The target, a DsrE/DsrF-like family protein: MMGKLFVVATYGADDPNRATLAFLAAKAAKENGDDVELFLMNDAVLLAREGVAKNIQGVGLAPFPELLEILQILEVPILICKPCAEARGMTEEDLVEGAEMSGMYDLAEKAVESSVLSI

The starting antibody Fv: VH: EVQLQQSGPELVKPGASVKVSCKASGYDFTKYRMYWVKQNHGESLEWIAYILTKRGRPFYNQKFQGKATVTLDKSSSTAFMHLNSLTSEDSAVYYCARGRGSLRFWGQGTLVTVSA VL: QAVVTQESALTTSPGETVTLTCRSSTGAVTNRHYVNWVQEKPDHLFSGLIGVLNKKNPGVPARFSGSLTGDKAVLTITGAQTEDEAIYFCALQLIGQVVFGGGTKLTVL

Here is the predicted structure of the unmutated complex.
């Protein structure tokens, strides 16, 4: 039976382990056959900024740049809190492949339709 | 309807260069990668490169580094592959393909013939 | 440096189930290889059948399925039809690299 998982990430470079674990959880759910979407907010929005992934390394975890590419290959949607991104100087042009700007109404709609994992 | 329309066949002399185009339509050009593939006379396929279409960032098969250069024009939704210093070994049919998780849509192919 | 090996040719008949295989010289083919299956019909008509995690592309007939069996990727055609006569390529997608198999020419008589 296919599930719907909505992964909400709030940590970026400020907690590389939690940033990485959010992406690992999304990868695992997608490989298990579930519908998966990833929503980045707060400092996690920077994980979708071109050039940032290479600087993220958790303790005892797979390299973050490889996980990002895997999610891109698996076509897991990466949704970004637009106000959070704008507050950090990000534009649509700064986003990595597979990422797009979104907002709190989309977050709420998807969350009520899904099992939610917040990291 | 997704379509990839490639430029027409090229007949060129050794040492020349050729630029193959691939015009995409029917989808958001920046949401997918564009792959370039060489089909040799014996039907085999070799991956040449792909380009991330949002920023034009290319990734090459090491075998084709120095031979192929891939670029794009976002305003026209067109990808390009430039082959330099052509030899008879470069005579092949070249394809663009839209991909990321799936190499679903392919162009019609561009025949490049290098003849003295 | 991976070499991806497929049967060079297979022959089947309408209504039969046929399996095409895809092997890697570097070891077992797994979900980490993000296998794709691509069909080439006459006059260089290419289309993708199966994407990563064996996901069938929209519009692909139900008789086509992809799987990982033992050490290899497998494309299965359940109840082959004459229009399935084509060349079938597998492609292994690694980070920053793509390797195509040699292709299997399927004849349906």
């Amino acid at each position: 039976m296919m599930g719907k998982l909505f992964v909400v990430a709030t940590y970026g470079a400020d907690d590389p382990n939690r940033a990485t674990l959010a992406f690992l959880a999304a990868k695992a759910a997608k490989e298990n056959g579930d519908d998966v979407e990833l929503f980045l907010m707060n400092d996690a929005v920077l994980l979708a900024r071109e050039g940032v992934a290479k600087n993220i390394q958790g303790v005892g975890l797979a390299p973050f740049p490889e996980l990002l590419e895997i999610l891109q290959i698996l076509e897991v949607p990466i949704l970004i809190c637009k106000p959070c991104a704008e507050a950090r100087g990000m534009t649509e042009e700064d986003l990595v492949e597979g990422a797009e700007m979104s907002g709190m109404y989309d977050l709420a709609e998807k969350a009520v339709e899904s099992s939610v994992l917040s990291i | 309807e997704v379509q990839l329309q490639q430029s027409g066949p090229e007949l060129v002399k050794p040492g020349a260069s050729v630029k193959v185009s691939c015009k995409a339509s029917g989808y958001d050009f920046t949401k997918y990668r564009m792959y370039w593939v060489k089909q040799n006379h014996g039907e085999s396929l070799e991956w040449i490169a792909y380009i991330l279409t949002k920023r034009g960032r290319p990734f090459y098969n090491q075998k084709f580094q120095g031979k192929a250069t891939v670029t794009l024009d976002k305003s026209s939704s067109t990808a390009f592959m430039h082959l330099n210093s052509l030899t008879s070994e470069d005579s092949a049919v070249y394809y663009c393909a839209r991909g990321r998780g799936s190499l679903r849509f392919w162009g019609q192919g561009t025949l490049v013939t290098v003849s003295a | 440096q991976a070499v991806v090996t497929q049967e060079s040719a297979l022959t089947t008949s309408p209504g039969e189930t046929v399996t095409l295989t895809c092997r890697s010289s570097t070891g077992a083919v797994t979900n980490r290889h993000y296998v794709n299956w691509v069909q080439e019909k006459p006059d260089h008509l290419f289309s993708g059948l199966i994407g990563v995690l064996n996901k069938k592309n929209p519009g692909v007939p139900a008789r086509f399925s992809g799987s990982l069996t033992g050490d290899k990727a497998v494309l299965t055609i359940t109840g082959a039809q004459t229009e399935d006569e084509a060349i079938y390529f597998c492609a292994l997608q690694l980070i920053g690299q793509v390797v195509f198999g040699g292709g299997t020419k399927l004849t349906v008589l």

The site on the target was rich in acidic residues: Glu31, Glu66, Glu69, Glu92, Glu93 and Asp94 in helices, Glu50, Glu75 and Glu97 in loops, and Glu100 on a strand. Among them lay a hydrophobic helical patch of Ile70, Ile73 and Leu74. Residues are numbered sequentially along each chain. All structures and binding outcomes here are a model's predictions, not measurements. Each variant was built on and compared with the working design, the best one up to that point.

Heavy-chain S102N left predicted binding unchanged. In CDR-H3, the serine had only grazed target Glu75, and asparagine found no lasting partner, so little was at stake. The substitution was not kept.

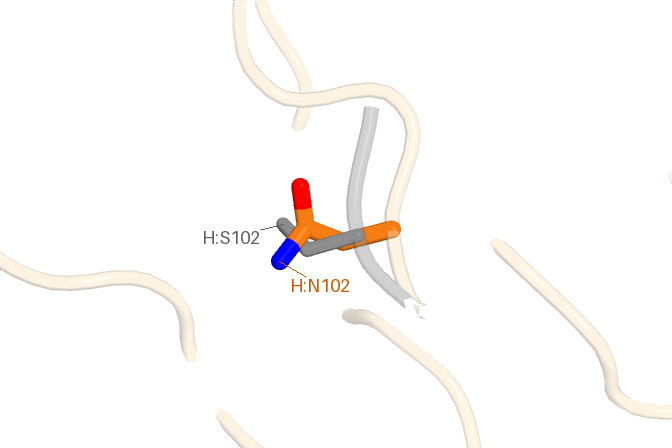
Heavy-chain S102N, with the old side chain gray and the new one orange; target residues, blue in these close-ups, are too distant to appear here. Dashes in these pictures mark polar contacts in a single prediction; the text follows the consensus of the predictions, so the two can differ.

Heavy-chain L52H, in CDR-H2, was predicted to be harmless but no help. Leucine had brushed target Glu97, and histidine came near Glu69, Gln72 and Glu97 without engaging them firmly. A hydrogen bond from the light-chain Gly96 backbone to target Glu69 disappeared. Leucine stayed.

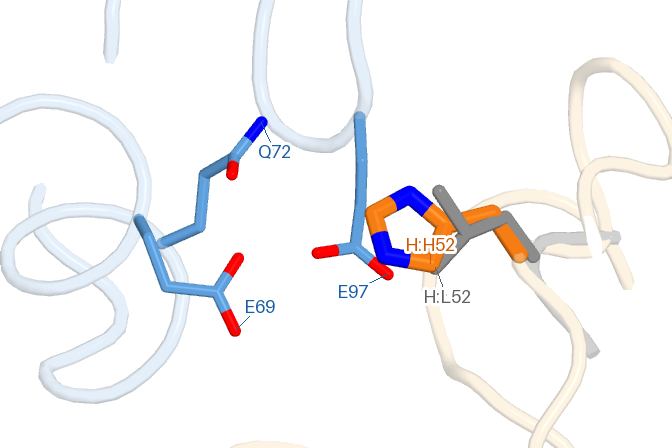
Heavy-chain L52H beside target Glu69, Gln72 and Glu97.

Light-chain V35P made no difference to predicted binding and was set aside. Neither residue held a steady target contact from this CDR-L1 position. Heavy-chain Lys54 lost its salt bridge to target Glu92, apparently without cost.

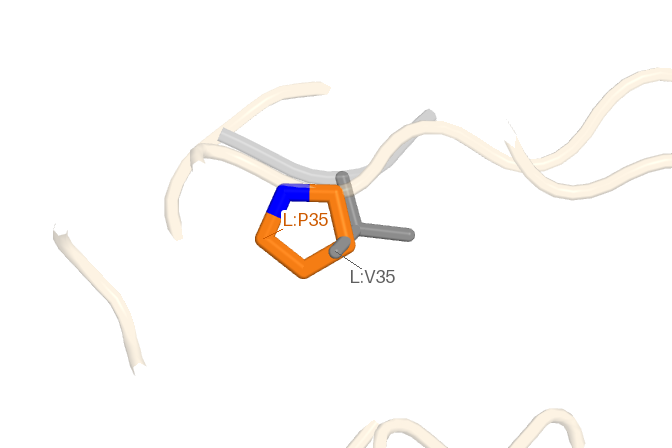
Light-chain V35P, with no target residue near enough to draw.

Heavy-chain R55N with light-chain L53W and Q93F was predicted to weaken binding and was discarded. In CDR-H2, asparagine replaced the arginine's salt bridge to target Glu50 with a hydrogen bond and lost its contacts with Glu93 and Asp94. The CDR-L2 tryptophan reached target Lys27 and Ile70 but left Lys30, while the CDR-L3 phenylalanine made no steady contact. Heavy-chain Arg33 and Tyr50 both let go of target Glu69, which may have outweighed the contacts gained.

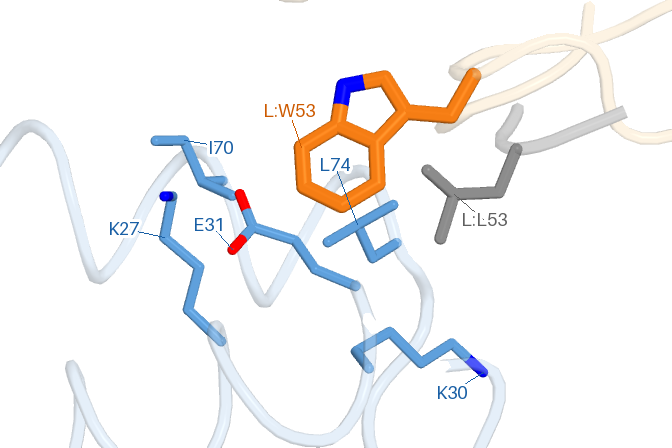
Light-chain L53W with target Lys27, Lys30, Glu31, Ile70 and Leu74.

Heavy-chain Y50R with light-chain Q93Y and I95K reduced predicted binding. Arginine turned a hydrogen bond to target Glu69 into a salt bridge, and the new tyrosine lay against target Ile73. However, the CDR-L3 lysine gave up isoleucine's packing on Glu69, and heavy-chain Lys31, Lys54 and Lys74 lost their salt bridges. Adding positive charge was evidently not enough, and the set was dropped.

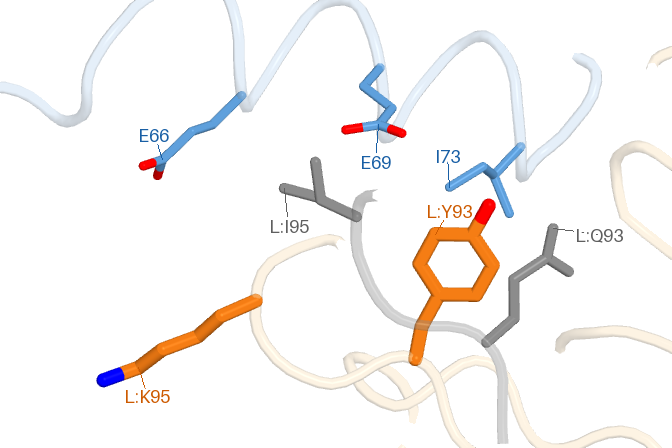
Light-chain Q93Y and I95K near target Glu66, Glu69 and Ile73.

The variant with heavy-chain Y32K, R100L and G101D was less likely to bind, by the model, and was rejected. The CDR-H1 lysine gained a salt bridge to target Glu75. In CDR-H3, leucine still rested on target Gln72 and Glu97 but could not supply arginine's hydrogen bond to the Gln72 backbone. Glycine's backbone hydrogen bonds to target Ile73 and Glu75 vanished too, and aspartate brought negative charge near Glu75. Either CDR-H3 change could have been responsible.

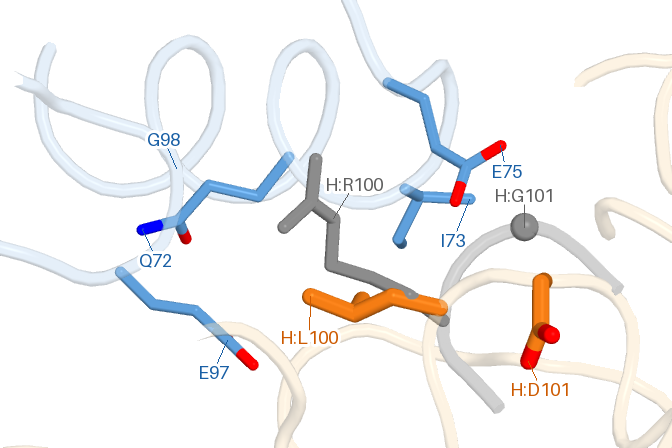
Heavy-chain R100L and G101D with target Gln72, Ile73, Glu75 and Glu97.

Combining heavy-chain K31D and S102N with light-chain R32D left predicted binding about level, so none was adopted. The CDR-H1 aspartate lost lysine's salt bridge to target Glu100, the asparagine had no steady partner, and heavy-chain Lys54 and Lys74 lost their salt bridges. In CDR-L1, where arginine had made no steady contact, aspartate paired with target Lys27, although close to the like charge of Glu31.

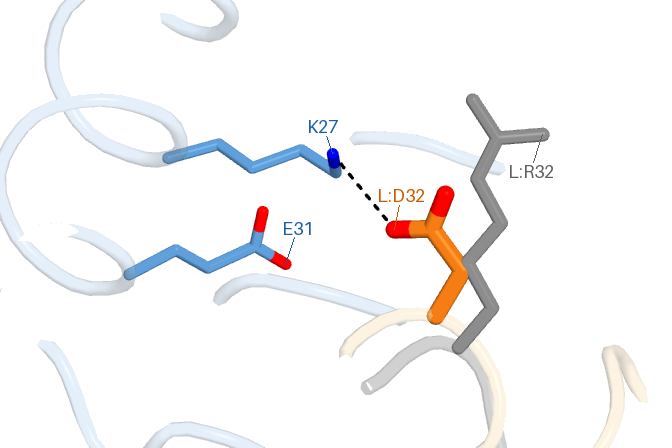
Light-chain R32D near target Lys27 and Glu31.

Heavy-chain K31D alone was predicted to be harmful, and lysine was retained. The charge reversal again removed the salt bridge to target Glu100, and heavy-chain Lys54 released target Glu92. This suggests that the other substitutions in the preceding variant had offset a real cost, perhaps through the pairing with target Lys27.

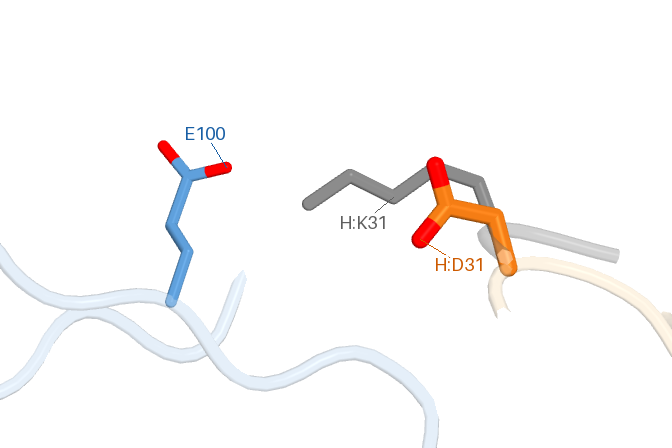
Heavy-chain K31D and target Glu100.

With heavy-chain S102G and light-chain Y34F and G96Y, predicted binding was unchanged. In CDR-L1, phenylalanine covered target Ile70, Ile73 and Leu74 as tyrosine had, suggesting that the ring did the packing. The new CDR-L3 tyrosine traded a backbone hydrogen bond to target Glu69 for side-chain contact, and the glycine had no steady partner. Gains and losses elsewhere seemed to balance, and the working design stood.

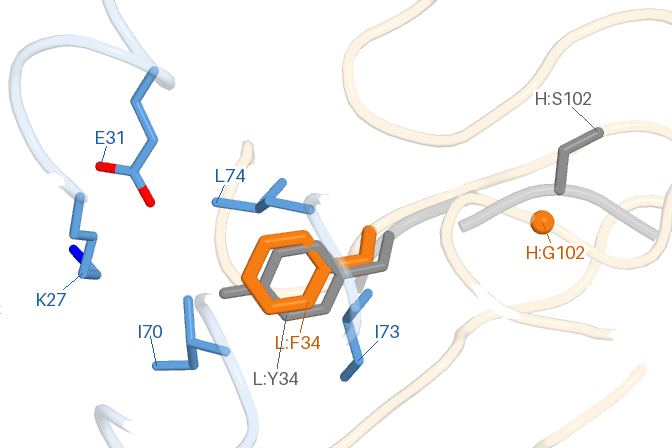
Light-chain Y34F and heavy-chain S102G, shown with target Lys27, Glu31, Ile70, Ile73 and Leu74.

Heavy-chain R33H was predicted to diminish binding sharply. From CDR-H1, arginine had formed salt bridges to both target Glu69 and Glu97. Histidine, shorter and mostly uncharged, merely skimmed Glu97. CDR-H2 made new contacts with that glutamate, but heavy-chain Lys54, Arg57 and Lys74 lost their salt bridges. The arginine, which was kept, appeared to anchor the wider charged interface.

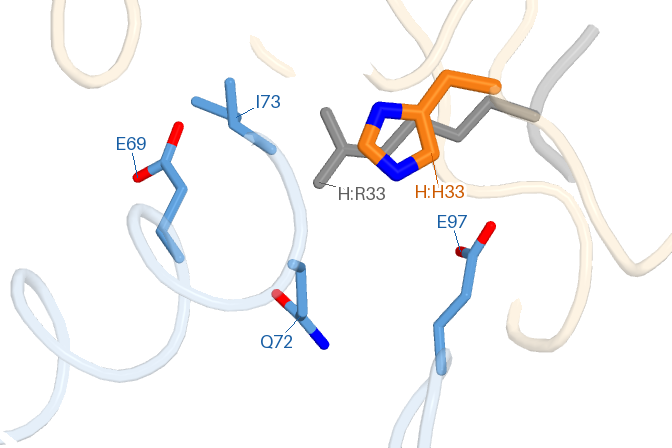
Heavy-chain R33H with target Glu69, Gln72, Ile73 and Glu97.

Light-chain V52L reduced predicted binding and was not retained. Valine in CDR-L2 had sat against target Leu74, and leucine added Ile73. Yet light-chain Tyr34 lost target Ile70, and light-chain Leu53 lost Lys30 and Glu31. The larger side chain probably displaced its neighbors from a patch they already fitted.

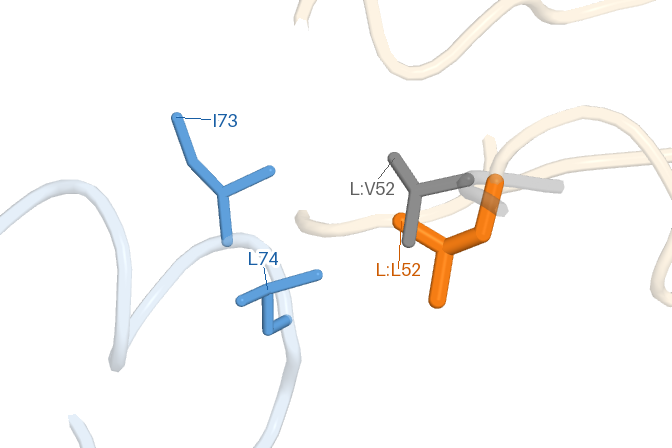
Light-chain V52L against target Ile73 and Leu74.

Heavy-chain Y50N and R100S with light-chain L53F made the Fv far less likely to bind, by the model, and were abandoned. The original residues had hydrogen-bonded to target Glu69, engaged Gln72, Glu75 and Glu97, and rested on Lys30, Glu31 and Leu74, respectively. The model could not place this variant reliably, so no new contacts were available to explain the loss.

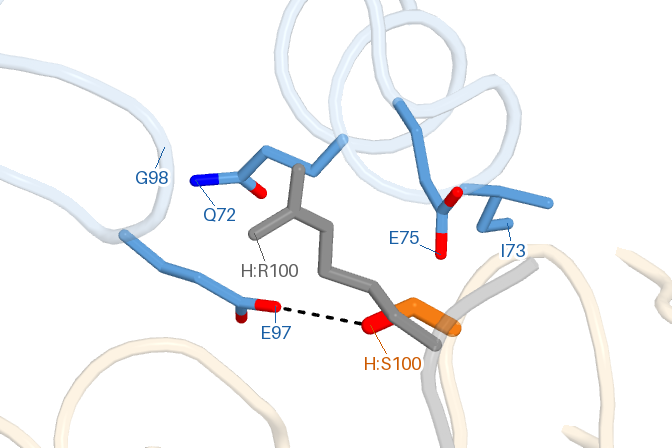
Heavy-chain R100S with target Gln72, Ile73, Glu75 and Glu97.

Predicted binding was greatly reduced by heavy-chain R55K, R100T and G101Q, which were also left out. Lysine bonded to the backbone of target Glu93 and Leu95 but lost Glu50. Threonine touched target Ile73 in place of arginine's broader contacts, and glutamine leaned on Glu75 without glycine's backbone hydrogen bonds. Heavy-chain Arg33 and Tyr50 also lost their bonds to target Glu69. Disturbing CDR-H3 was a plausible cause, though not an isolated one.

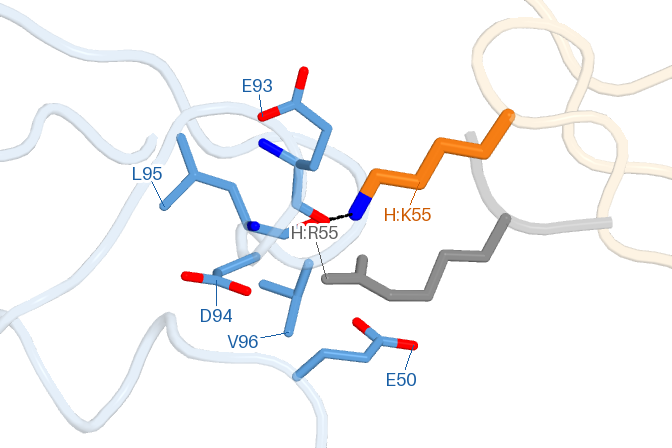
Heavy-chain R55K with target Glu50, Glu93, Asp94, Leu95 and Val96.

Heavy-chain L52N and R55H with light-chain G96N were predicted to strengthen binding, and this variant became the working design. Histidine packed against target Glu50 and hydrogen-bonded to the Leu95 backbone, giving up arginine's salt bridge. The heavy-chain asparagine only brushed target Glu97, and the light-chain one only brushed Glu69. Heavy-chain Lys31 also lost target Glu100. These contacts did not account for the gain, and no substitution could be credited alone.

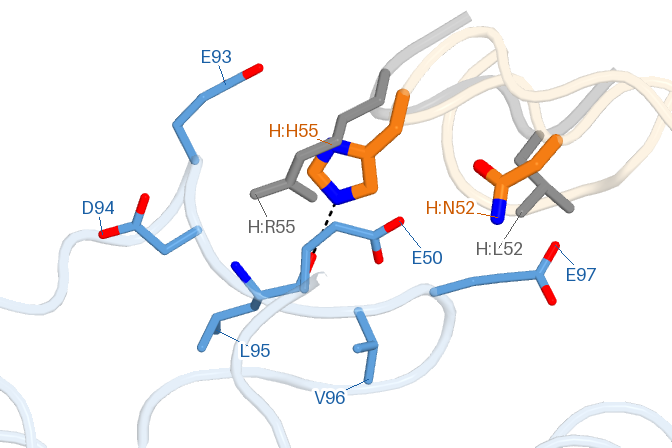
Heavy-chain R55H and L52N near target Glu50, Asp94, Leu95 and Glu97.

Heavy-chain N52K improved predicted binding and was carried forward. Where asparagine had hardly met the target, lysine formed a salt bridge to Glu69 and packed along Glu97. Heavy-chain Arg100 gained a salt bridge to target Glu97, and heavy-chain Lys31 regained Glu100. Leucine, histidine and asparagine had all made only glancing contact here, so length and positive charge together probably made the difference.

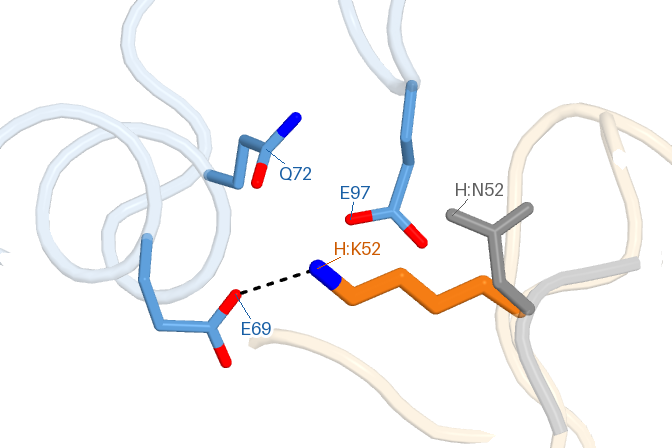
Heavy-chain N52K with target Glu69, Gln72 and Glu97.

The best design overall carried heavy-chain L52K and R55H and light-chain G96N. It was predicted to bind far better than the starting Fv, with a confidently modelled interface.

Its sequence: VH: EVQLQQSGPELVKPGASVKVSCKASGYDFTKYRMYWVKQNHGESLEWIAYIKTKHGRPFYNQKFQGKATVTLDKSSSTAFMHLNSLTSEDSAVYYCARGRGSLRFWGQGTLVTVSA VL: QAVVTQESALTTSPGETVTLTCRSSTGAVTNRHYVNWVQEKPDHLFSGLIGVLNKKNPGVPARFSGSLTGDKAVLTITGAQTEDEAIYFCALQLINQVVFGGGTKLTVL

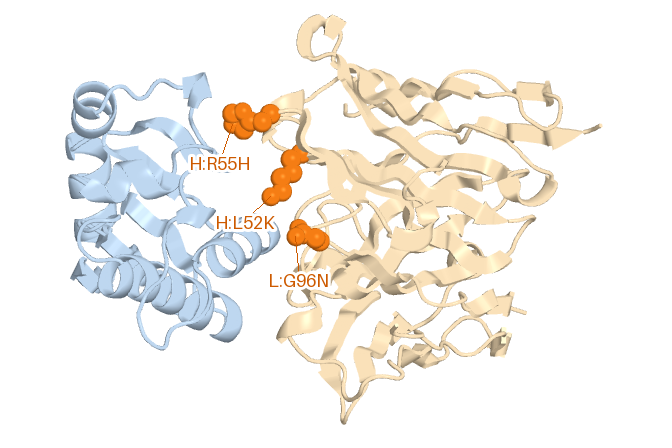
The final complex, with the target pale blue, the Fv pale orange and the side chains that differ from the start as orange spheres.

For this target, the predictions favor long, positive side chains placed where they reach the glutamates. Heavy-chain Arg33 and Lys52 at target Glu69 and Glu97 have the clearest support, followed by heavy-chain Lys31 at Glu100. Heavy-chain Tyr50, Arg57 and Lys74 complete the network at target Glu69, Glu50 and Glu93, while heavy-chain position 55 accepts histidine. Heavy-chain Arg100 and Gly101 seem worth preserving for their hydrogen bonds around target Gln72 to Glu75, though neither was changed alone.

Over target Ile70, Ile73 and Leu74, the model favors snug hydrophobic packing: an aromatic ring at light-chain position 34, with light-chain Val52, Leu53 and Ile95 around it. It argues against extra bulk at light-chain position 52, histidine at heavy-chain position 33, an uncompensated acid at heavy-chain position 31, and added positive charge that comes at the expense of existing contacts.